The target is a Halobacterial output domain-containing protein from Caudoviricetes, and the sequence used may be a single domain of it. The site considered here spans a helical surface, rich in acidic and aromatic residues, and the strands beside it.

Target sequence: MTTAVETEPFLIREGSSTYTVEELDMRFLEDVAELSNLVTDAELRDRATDLINSANRAYDDPDLDQEDLLETLEWHVHQAEYLLVDMGFWVEWNDGYVIYREN

Starting design, a 93-residue minibinder: FFRETREVLTPEQRENPAFRQGLIPVERANKAEFFELFGKFGEIRARKGEMTPEERRAKKQAVREELAEFMERMLAQLEAAAPEIAAELKAAQ

Computed backbone of the complex, before any changes:
Amino acid sequence: MTTAVETEPFLIREGSSTYTVEELDMRFLEDVAELSNLVTDAELRDRATDLINSANRAYDDPDLDQEDLLETLEWHVHQAEYLLVDMGFWVEWNDGYVIYREN
Amino acid sequence: FFRETREVLTPEQRENPAFRQGLIPVERANKAEFFELFGKFGEIRARKGEMTPEERRAKKQAVREELAEFMERMLAQLEAAAPEIAAELKAAQ
């Protein structure tokens, strides 16, 4: 954190003291979908909506075991990480995460 | 860092701001391969009823090995593109 143009954190989430891994992943995807409402590009908003809808279907799927669920949620998180950058934000992971907005 | 990248770094690497700043562009440059590799897990899951549990496990393990090799290549790109960052990282060890 040096000459970055970033400002104060836009959003902070706690990690394992508050959420399981699955819950934290779903929370992140929900946050990205909510942030997409700040974006004028409809394609980006559509992508965010598709991601959270797909993740919810997996999360609610009784036929997925925990390993399969964690793997698919990781895929969704990666998709959301790149989408977040396309939207003008970025994420820093620690035990939880912090989302920043670019100027 | 993206989360998958964070998991392959040491604690010292994770806390180094210069390393962090140098790795982000490398992550962006490798976006398509990330999507392809993680997409293979989705393909395996979509065909769950077409495989035995042993076949599925073997296919997932092969993808994990590809991912590990990809991560090594990505970190090597950072070393080549930003040798001062790599030198700083070595000094921190």
């Amino acid at each position: 954190m040096t000459t970055a143009v970033e400002t104060e954190p836009f959003l902070i989430r706690e990690g394992s003291s508050t959420y399981t891994v699955e819950e934290l992943d779903m929370r992140f995807l929900e946050d990205v979908a909510e942030l997409s409402n700040l974006v004028t590009d409809a394609e980006l908003r559509d992508r965010a909506t598709d991601l959270i809808n797909s993740a919810n279907r997996a999360y609610d799927d009784p036929d997925l075991d925990q390993e399969d669920l964690l793997e698919t949620l990781e895929w969704h998180v990666h998709q959301a990480e790149y989408l977040l950058v396309d939207m003008g934000f970025w994420v820093e992971w620690n035990d939880g995460y912090v989302i920043y907005r670019e100027n | 860092f993206f989360r998958e990248t964070r998991e392959v770094l040491t604690p010292e690497q994770r806390e180094n701001p210069a390393f962090r700043q140098g790795l982000i562009p490398v992550e962006r440059a490798n976006k398509a391969e990330f999507f392809e590799l993680f997409g293979k897990f989705g393909e395996i899951r979509a065909r769950k009823g077409e495989m035995t549990p042993e076949e599925r496990r073997a296919k997932k393990q092969a993808v994990r090995e590809e991912l590990a090799e990809f991560m090594e290549r990505m970190l090597a790109q950072l070393e080549a593109a930003a040798p001062e960052i790599a030198a700083e990282l070595k000094a921190a060890q």

All structures and binding outcomes here are computed predictions, not measurements. Each mutant is made from the best design so far, called the template, and compared with it.

## Mutant 1: positions 1 and 60

The binder takes histidine in place of Phe1 and asparagine in place of Lys60. The starting design has no reliable placement on the target, so neither old residue has assignable contacts. These swaps yield a looser predicted binder and are dropped. The mutant cannot be placed reliably either, leaving the cause open.

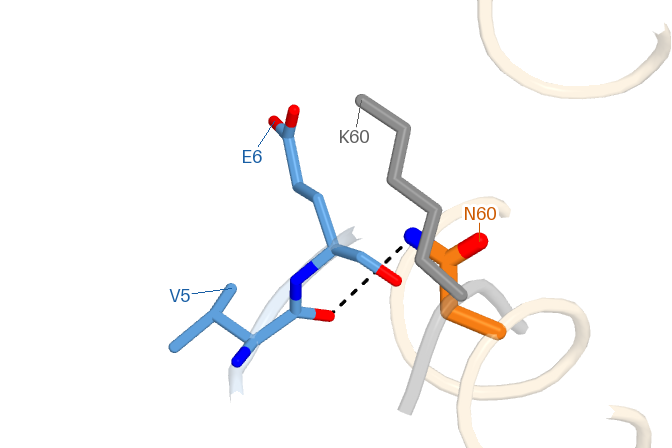
Asparagine (orange) in place of Lys60 (gray), with target Val5 and Glu6 (blue) and the old binder laid onto the new pose. Throughout, dashed lines are the polar contacts of just the one model drawn; the description keeps to bonds found in a majority of the models.

## Mutant 2: positions 3 and 60

Leucine goes in place of both Arg3, in the binder's first helix, and Lys60, in its fourth; neither has known partners. The predicted call is worse, and the template stays. Docking remains uncertain. Losing two positive charges may be unhelpful against an acidic target, but no contacts support that guess.

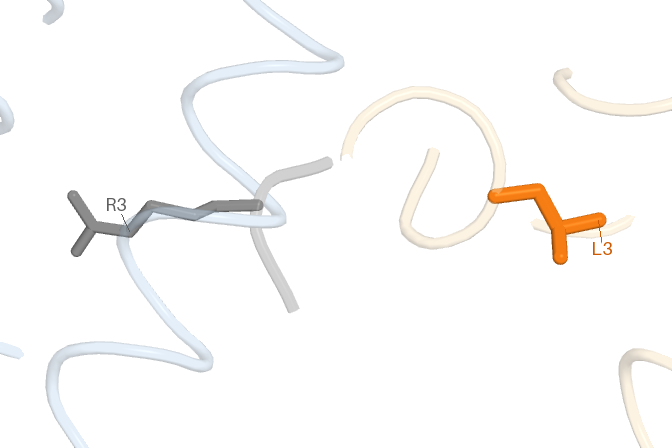
Leucine in place of Arg3, with the old binder laid onto the new pose and no target residue near enough to draw.

## Mutant 3: position 38

Glutamine goes in place of Phe38 in the binder's third helix, whose contacts are likewise undefined. The prediction is a regression from the template, so phenylalanine stays. The swap trades a large nonpolar ring for a polar amide, which could cost packing, though there is still no dependable pose to inspect.

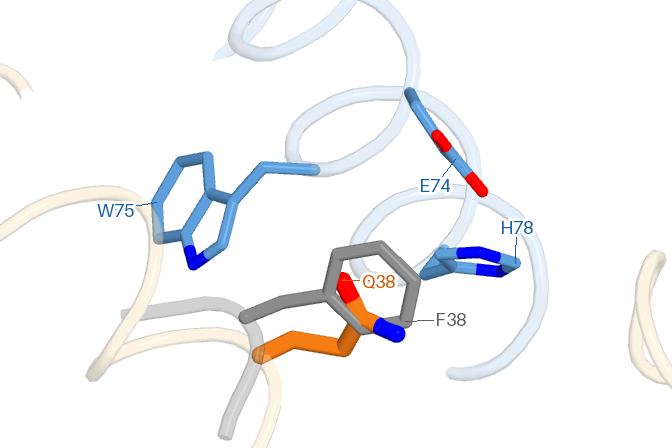
Glutamine in place of Phe38, with target Glu74, Trp75 and His78.

## Mutant 4: position 86

Glutamate goes in place of Ala86, a fourth-helix residue with no assignable contacts. With this swap, the binder is predicted to bind far more tightly, and the mutant becomes the template. The complex now has a readable pose, yet binder Glu86 makes no consistent contact with the target. The benefit is presumably indirect, perhaps through the binder's own fold.

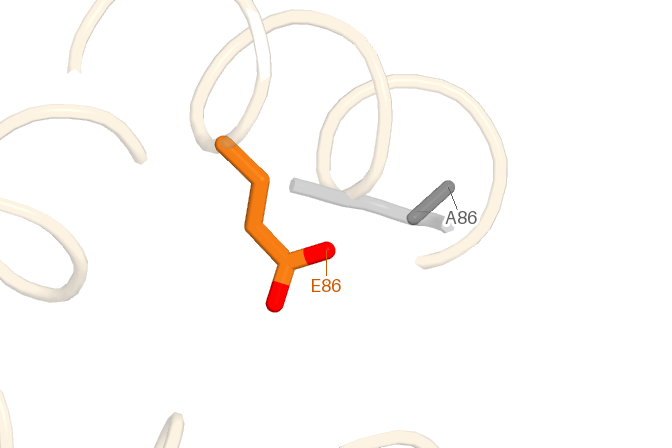
Glutamate in place of Ala86, with the old binder laid onto the new pose and no target residue near enough to draw.

## Mutant 5: position 2

Asparagine goes in place of Phe2, which rests against target His78 and Tyr82 from the binder's first helix. Against the template, this mutant is predicted to bind more weakly, and it is set aside.

Asn2 hydrogen-bonds to the backbone of target Val91, and binder Phe1 and Glu4 gain bonds to target His78. However, Phe1 loses its backbone bond to target Trp93, and binder Phe35 leaves target Trp75. The new polar contacts apparently do not repay the lost aromatic packing.

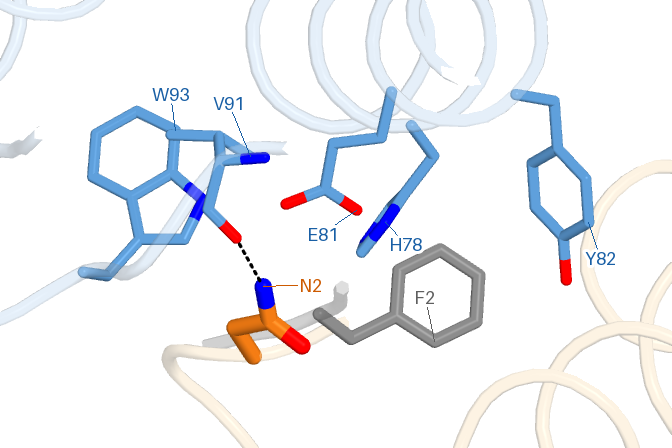
Asparagine in place of Phe2, with target His78, Glu81, Tyr82, Val91 and Trp93.

## Mutant 6: position 41

Isoleucine goes in place of Phe41, a third-helix residue lying against target Glu71. The swap greatly destabilizes the modelled complex and is not kept. Ile41 only grazes Glu71. Hydrophobicity alone seems insufficient here: the shorter, branched side chain probably lacks the reach and flat face of the ring.

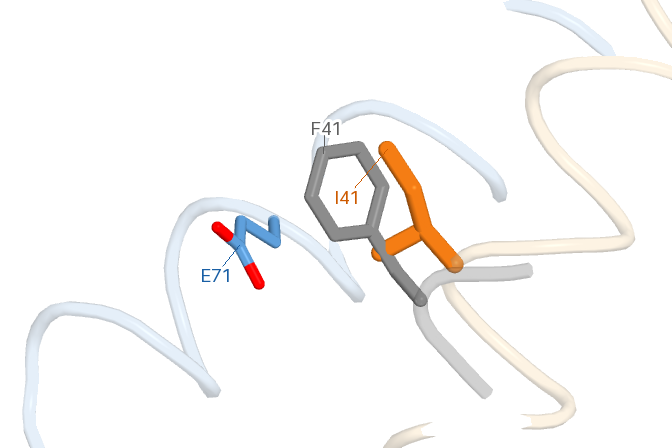
Isoleucine in place of Phe41, with target Glu71.

## Mutant 7: position 38

Proline goes in place of Phe38, which in this template sits against target Glu74 and Trp75. This yields a far looser predicted binder, and the template stands.

Pro38 meets target Trp75 and Gln79 in a rearranged interface. Binder Phe34 gains packing and Lys31 pairs with target Asp86, but binder Phe35 loses target Trp75 and His78. Proline removes the ring and a backbone hydrogen-bond donor, so it likely disturbs both packing and helix.

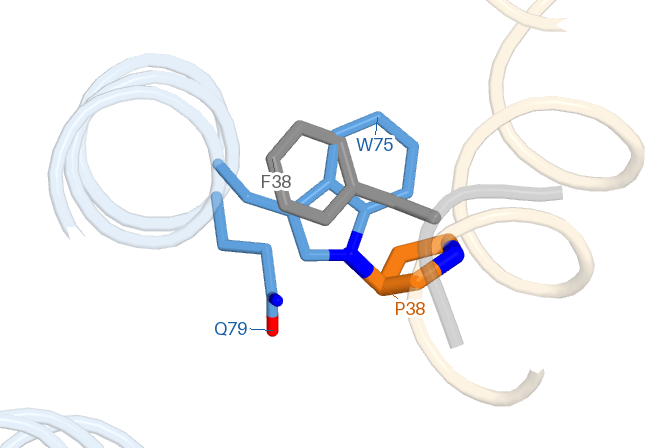
Proline in place of Phe38, with target Trp75 and Gln79 and the old binder laid onto the new pose.

## Mutant 8: positions 57 and 83

The fourth helix takes glutamine in place of Arg57 and alanine in place of Pro83, neither of which holds a lasting target contact. The predicted call is far better, and both swaps enter the template.

Gln57 hydrogen-bonds to target Glu67, while Ala83 has no regular partner. Binder Glu4 gains a bond to target His78, and binder Arg6 loses one to the backbone of target Trp93. Removing proline may steady the helix, and glutamine may fit better than arginine, but the credit cannot be divided.

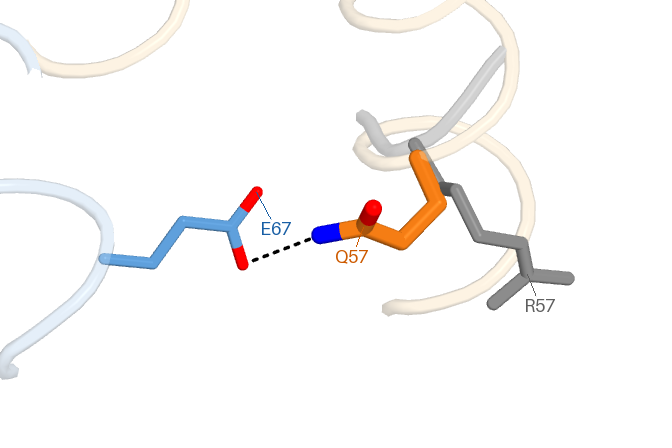
Glutamine in place of Arg57, with target Glu67.

## Mutant 9: position 31

Asparagine goes in place of Lys31, which leans on target Tyr82 from the third helix and lies near the like charge of target Arg47. The prediction is a large regression from the template, so lysine stays.

Asn31 still touches Tyr82, while the binder's first two residues change partners. Relieving the apparent repulsion brings no net benefit. A long side chain may matter more, perhaps because it covers the tyrosine ring better.

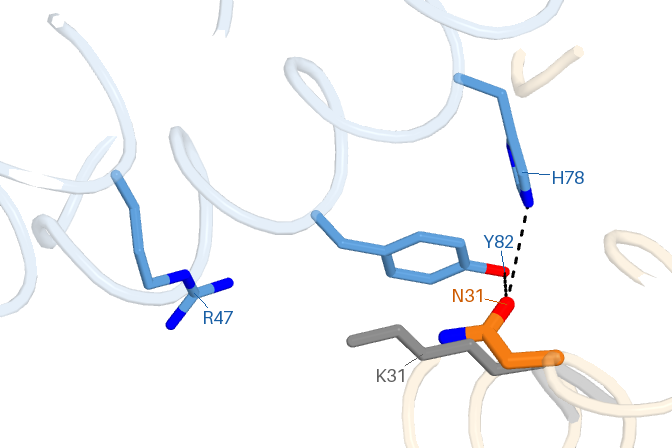
Asparagine in place of Lys31, with target Arg47, His78 and Tyr82.

## Mutant 10: position 64

Tyrosine goes in place of Arg64, which forms salt bridges from the fourth helix to target Glu67 and Glu71. With this swap, the binder is expected to bind more loosely, and arginine is retained.

Tyr64 offers only a hydrogen bond to Glu71, and binder Gln57 loses its bond to Glu67. Extra packing by binder Phe38 and Arg45 apparently cannot replace a positive charge facing this acidic patch.

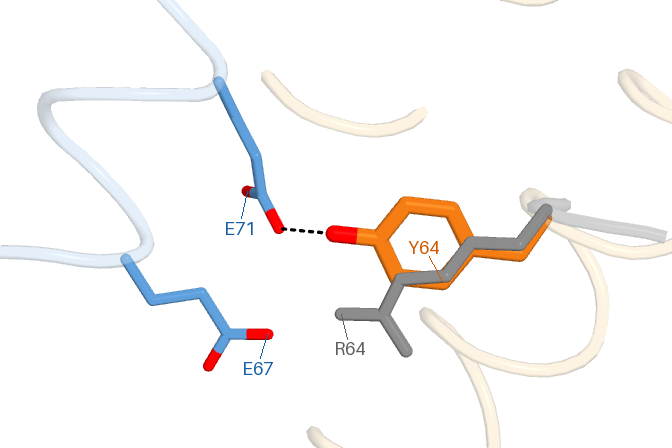
Tyrosine in place of Arg64, with target Glu67 and Glu71.

## Mutant 11: positions 3 and 57

The binder takes phenylalanine in place of Arg3 and leucine in place of Gln57. Arg3 pairs with target Asp25, lies against Trp93 and bonds through its backbone to Glu81; Gln57 bonds to target Glu67. Mutant and template are predicted to bind about equally, so the template stays.

Phe3 settles on target His78, the neighboring binder residues shift, and Leu57 has no stable partner. Neither old side chain looks essential, although the swaps could offset each other.

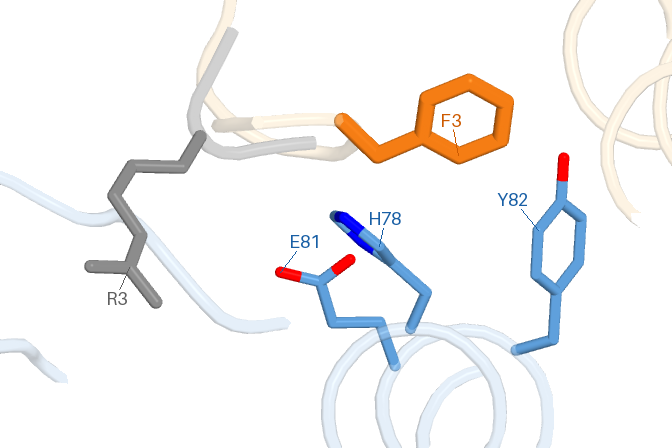
Phenylalanine in place of Arg3, with target His78, Glu81 and Tyr82 and the old binder laid onto the new pose.

## Mutant 12: position 23

Valine goes in place of Leu23, a third-helix residue without a persistent target contact. The swap stabilizes the modelled complex and is carried forward.

Val23 nestles against Trp90 on a target strand. Binder Phe1 gives up backbone bonds to target Val91 and Trp93 for bonds to His78 and Glu81, and takes over packing against His78 from binder Phe2. The compact valine may let the helix seat better against the tryptophan.

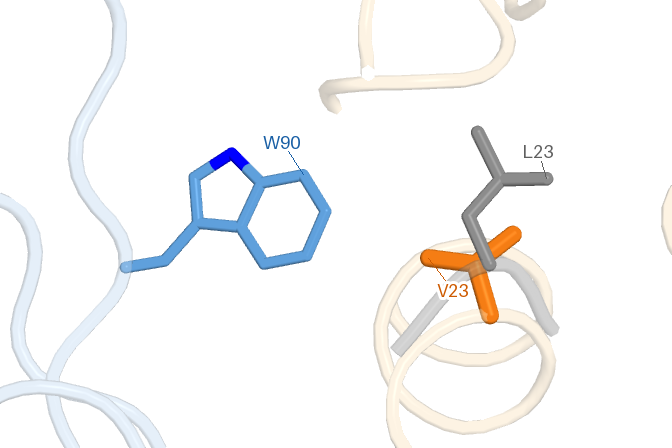
Valine in place of Leu23, with target Trp90.

## Mutant 13: position 14

Lysine goes in place of Arg14, which reaches from the second helix to touch target Glu92 and form a salt bridge with it. This yields a predicted binder about equivalent to the template, and is not adopted. Lys14 keeps the packing without the bridge, and binder Arg20 loses contact with target Tyr100. Both lost interactions therefore seem to contribute little.

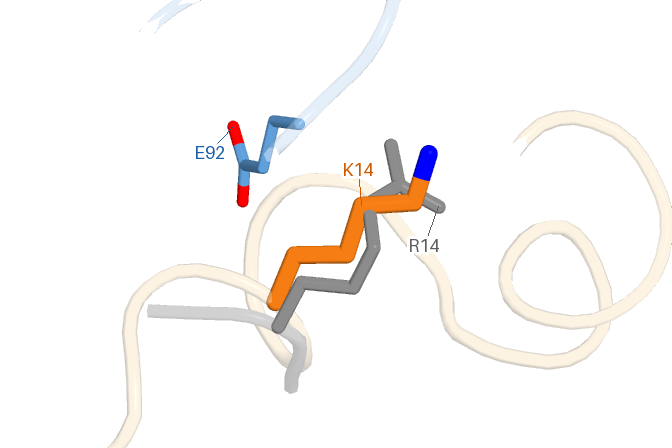
Lysine in place of Arg14, with target Glu92.

## Mutant 14: position 17

Lysine goes in place of Pro17, which sits early in the third helix with no regular target partner. The predicted call is no real difference, and proline stays. Lys17 merely brushes target Glu102 and Asn103, probably too lightly for its charge to count.

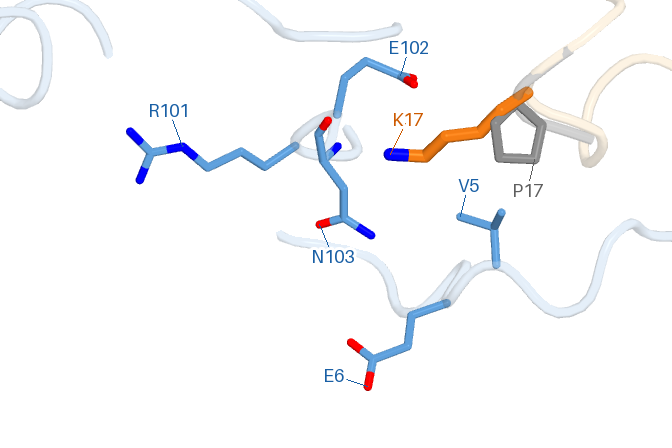
Lysine in place of Pro17, with target Val5, Glu6, Arg101, Glu102 and Asn103.

## Mutant 15: positions 1 and 7

The binder takes leucine in place of Phe1 and lysine in place of Glu7. Phe1 lies against target His78 and Tyr82, its backbone bonding to His78 and Glu81; Glu7, in the first helix, has no lasting contact. The prediction is an improvement on the template, and both swaps are kept.

Leu1 makes the same contacts and Lys7 gains none, so contacts do not explain the result. Leucine may fit better, or the charge reversal may suit the acidic target.

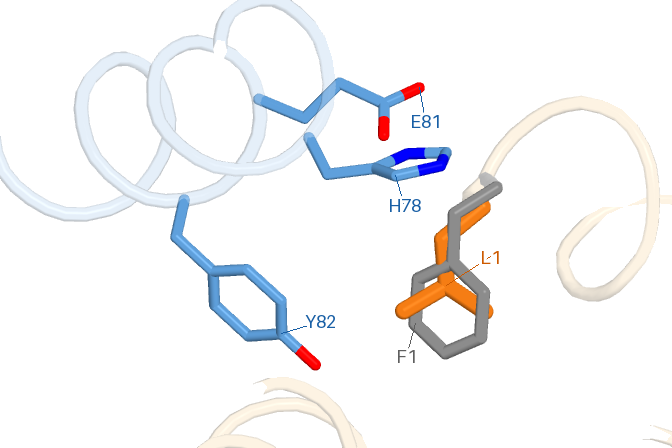
Leucine in place of Phe1, with target His78, Glu81 and Tyr82.

## Mutant 16: positions 3 and 31

Asparagine goes in place of Arg3, and arginine in place of Lys31. Arg3 now rests on target Trp93 and bonds to the backbone of Asn94; Lys31 lies on target Tyr82 near Arg47. With these swaps, the binder is predicted to bind much as before, and neither is kept.

Asn3 retains only the Trp93 packing, while binder Lys7 gains a bond to that residue's backbone. Arg31 reproduces lysine's contacts, consistent with a preference for a long, basic side chain there.

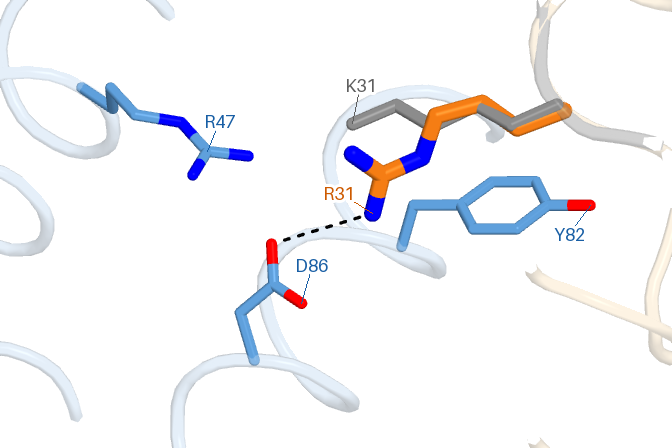
Arginine in place of Lys31, with target Arg47, Tyr82 and Asp86.

## Mutant 17: position 3

Glutamine goes in place of Arg3, the partner of target Trp93 and Asn94. Mutant and template bind about the same in the prediction, so arginine remains. Gln3 keeps the contact with Trp93 but makes no bond to Asn94, suggesting that this bond and the positive charge are dispensable.

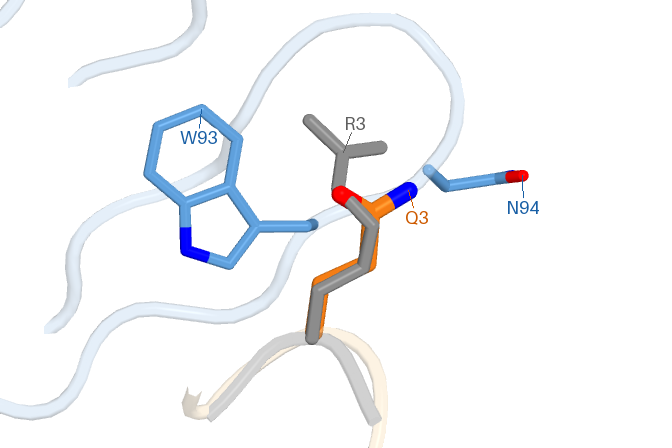
Glutamine in place of Arg3, with target Trp93 and Asn94.

## Mutant 18: positions 25 and 80

The binder takes glycine in place of Pro25, in the third helix, and threonine in place of Ala80, in the fourth. Neither old residue consistently touches the target. The pair leaves the modelled complex about as stable as before and is not carried forward. The new residues also lack steady partners, and an added contact between binder Glu27 and target Tyr82 brings no evident gain.

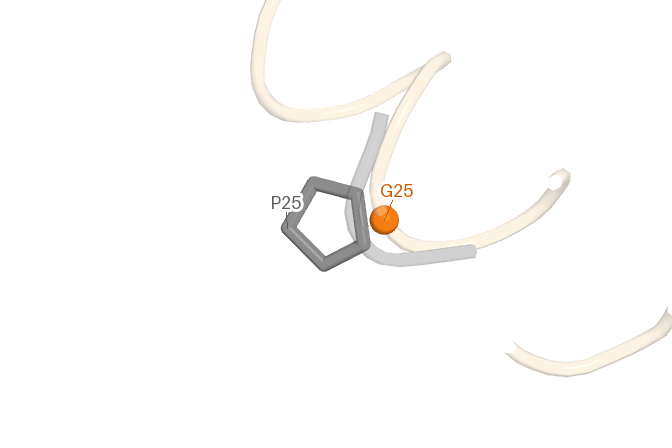
Glycine in place of Pro25, with no target residue near enough to draw.

## Mutant 19: position 15

Arginine goes in place of Glu15, a second-helix residue with no persistent target contact. This yields a predicted binder on a par with the template, which stays. Arg15 finds no lasting partner either, so added positive charge does not seem to help automatically.

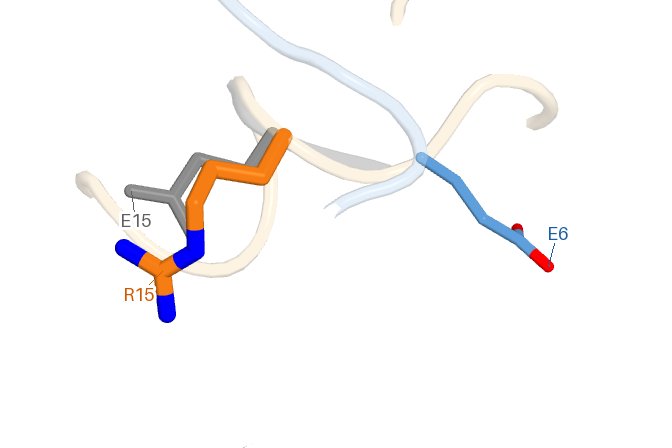
Arginine in place of Glu15, with target Glu6.

## The best design

Mutant 15 is the best overall, with a confidently modelled interface and far better predicted binding than the start. It carries leucine in place of Phe1, lysine in place of Glu7, valine in place of Leu23, glutamine in place of Arg57, alanine in place of Pro83 and glutamate in place of Ala86.

Final sequence: LFRETRKVLTPEQRENPAFRQGVIPVERANKAEFFELFGKFGEIRARKGEMTPEERQAKKQAVREELAEFMERMLAQLEAAAAEIEAELKAAQ

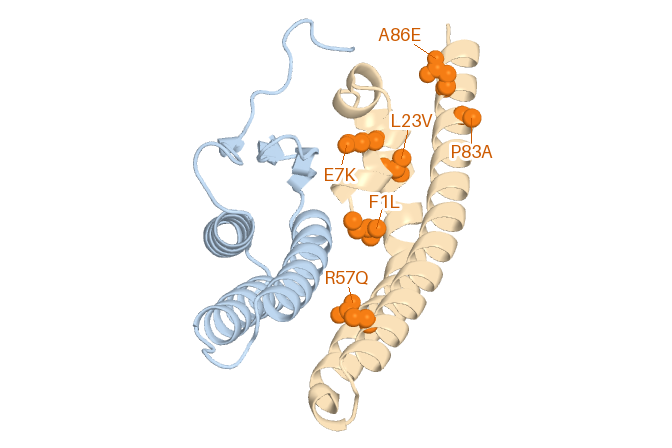
The whole final complex, with the target pale blue, the binder pale orange and side chains that differ from the start as orange spheres.

## What this target wants

The predictions favor an aromatic face on the binder's third helix. Phe34, Phe35, Phe38 and Phe41 cover the target's helical surface from Glu71 to Tyr82, including Trp75 and His78. Swaps support keeping rings at 38 and 41, while the case for 34 and 35 rests on contacts alone. Around target Tyr82, the favored binder residues are phenylalanine at 2 and lysine or arginine at 31.

Positive charge is favored opposite the target's acidic patch of Asp65, Glu67, Asp68 and Glu71. Binder Lys48, Arg56, Lys60 and Arg64 supply it, though only Arg64 is tested alone. On the strand side, valine at binder position 23 is preferred to leucine against target Trp90, which binder Arg6, Leu9 and Arg20 also touch. Binder positions 3, 14, 15 and 17 tolerate the swaps tried in the docked designs.

The predictions disfavor short polar residues at 2 or 31, glutamine or proline at 38, isoleucine at 41 and loss of the charge at 64. They also reward attention beyond the interface: glutamate at binder position 86 brings a large predicted gain without any steady contact with the target.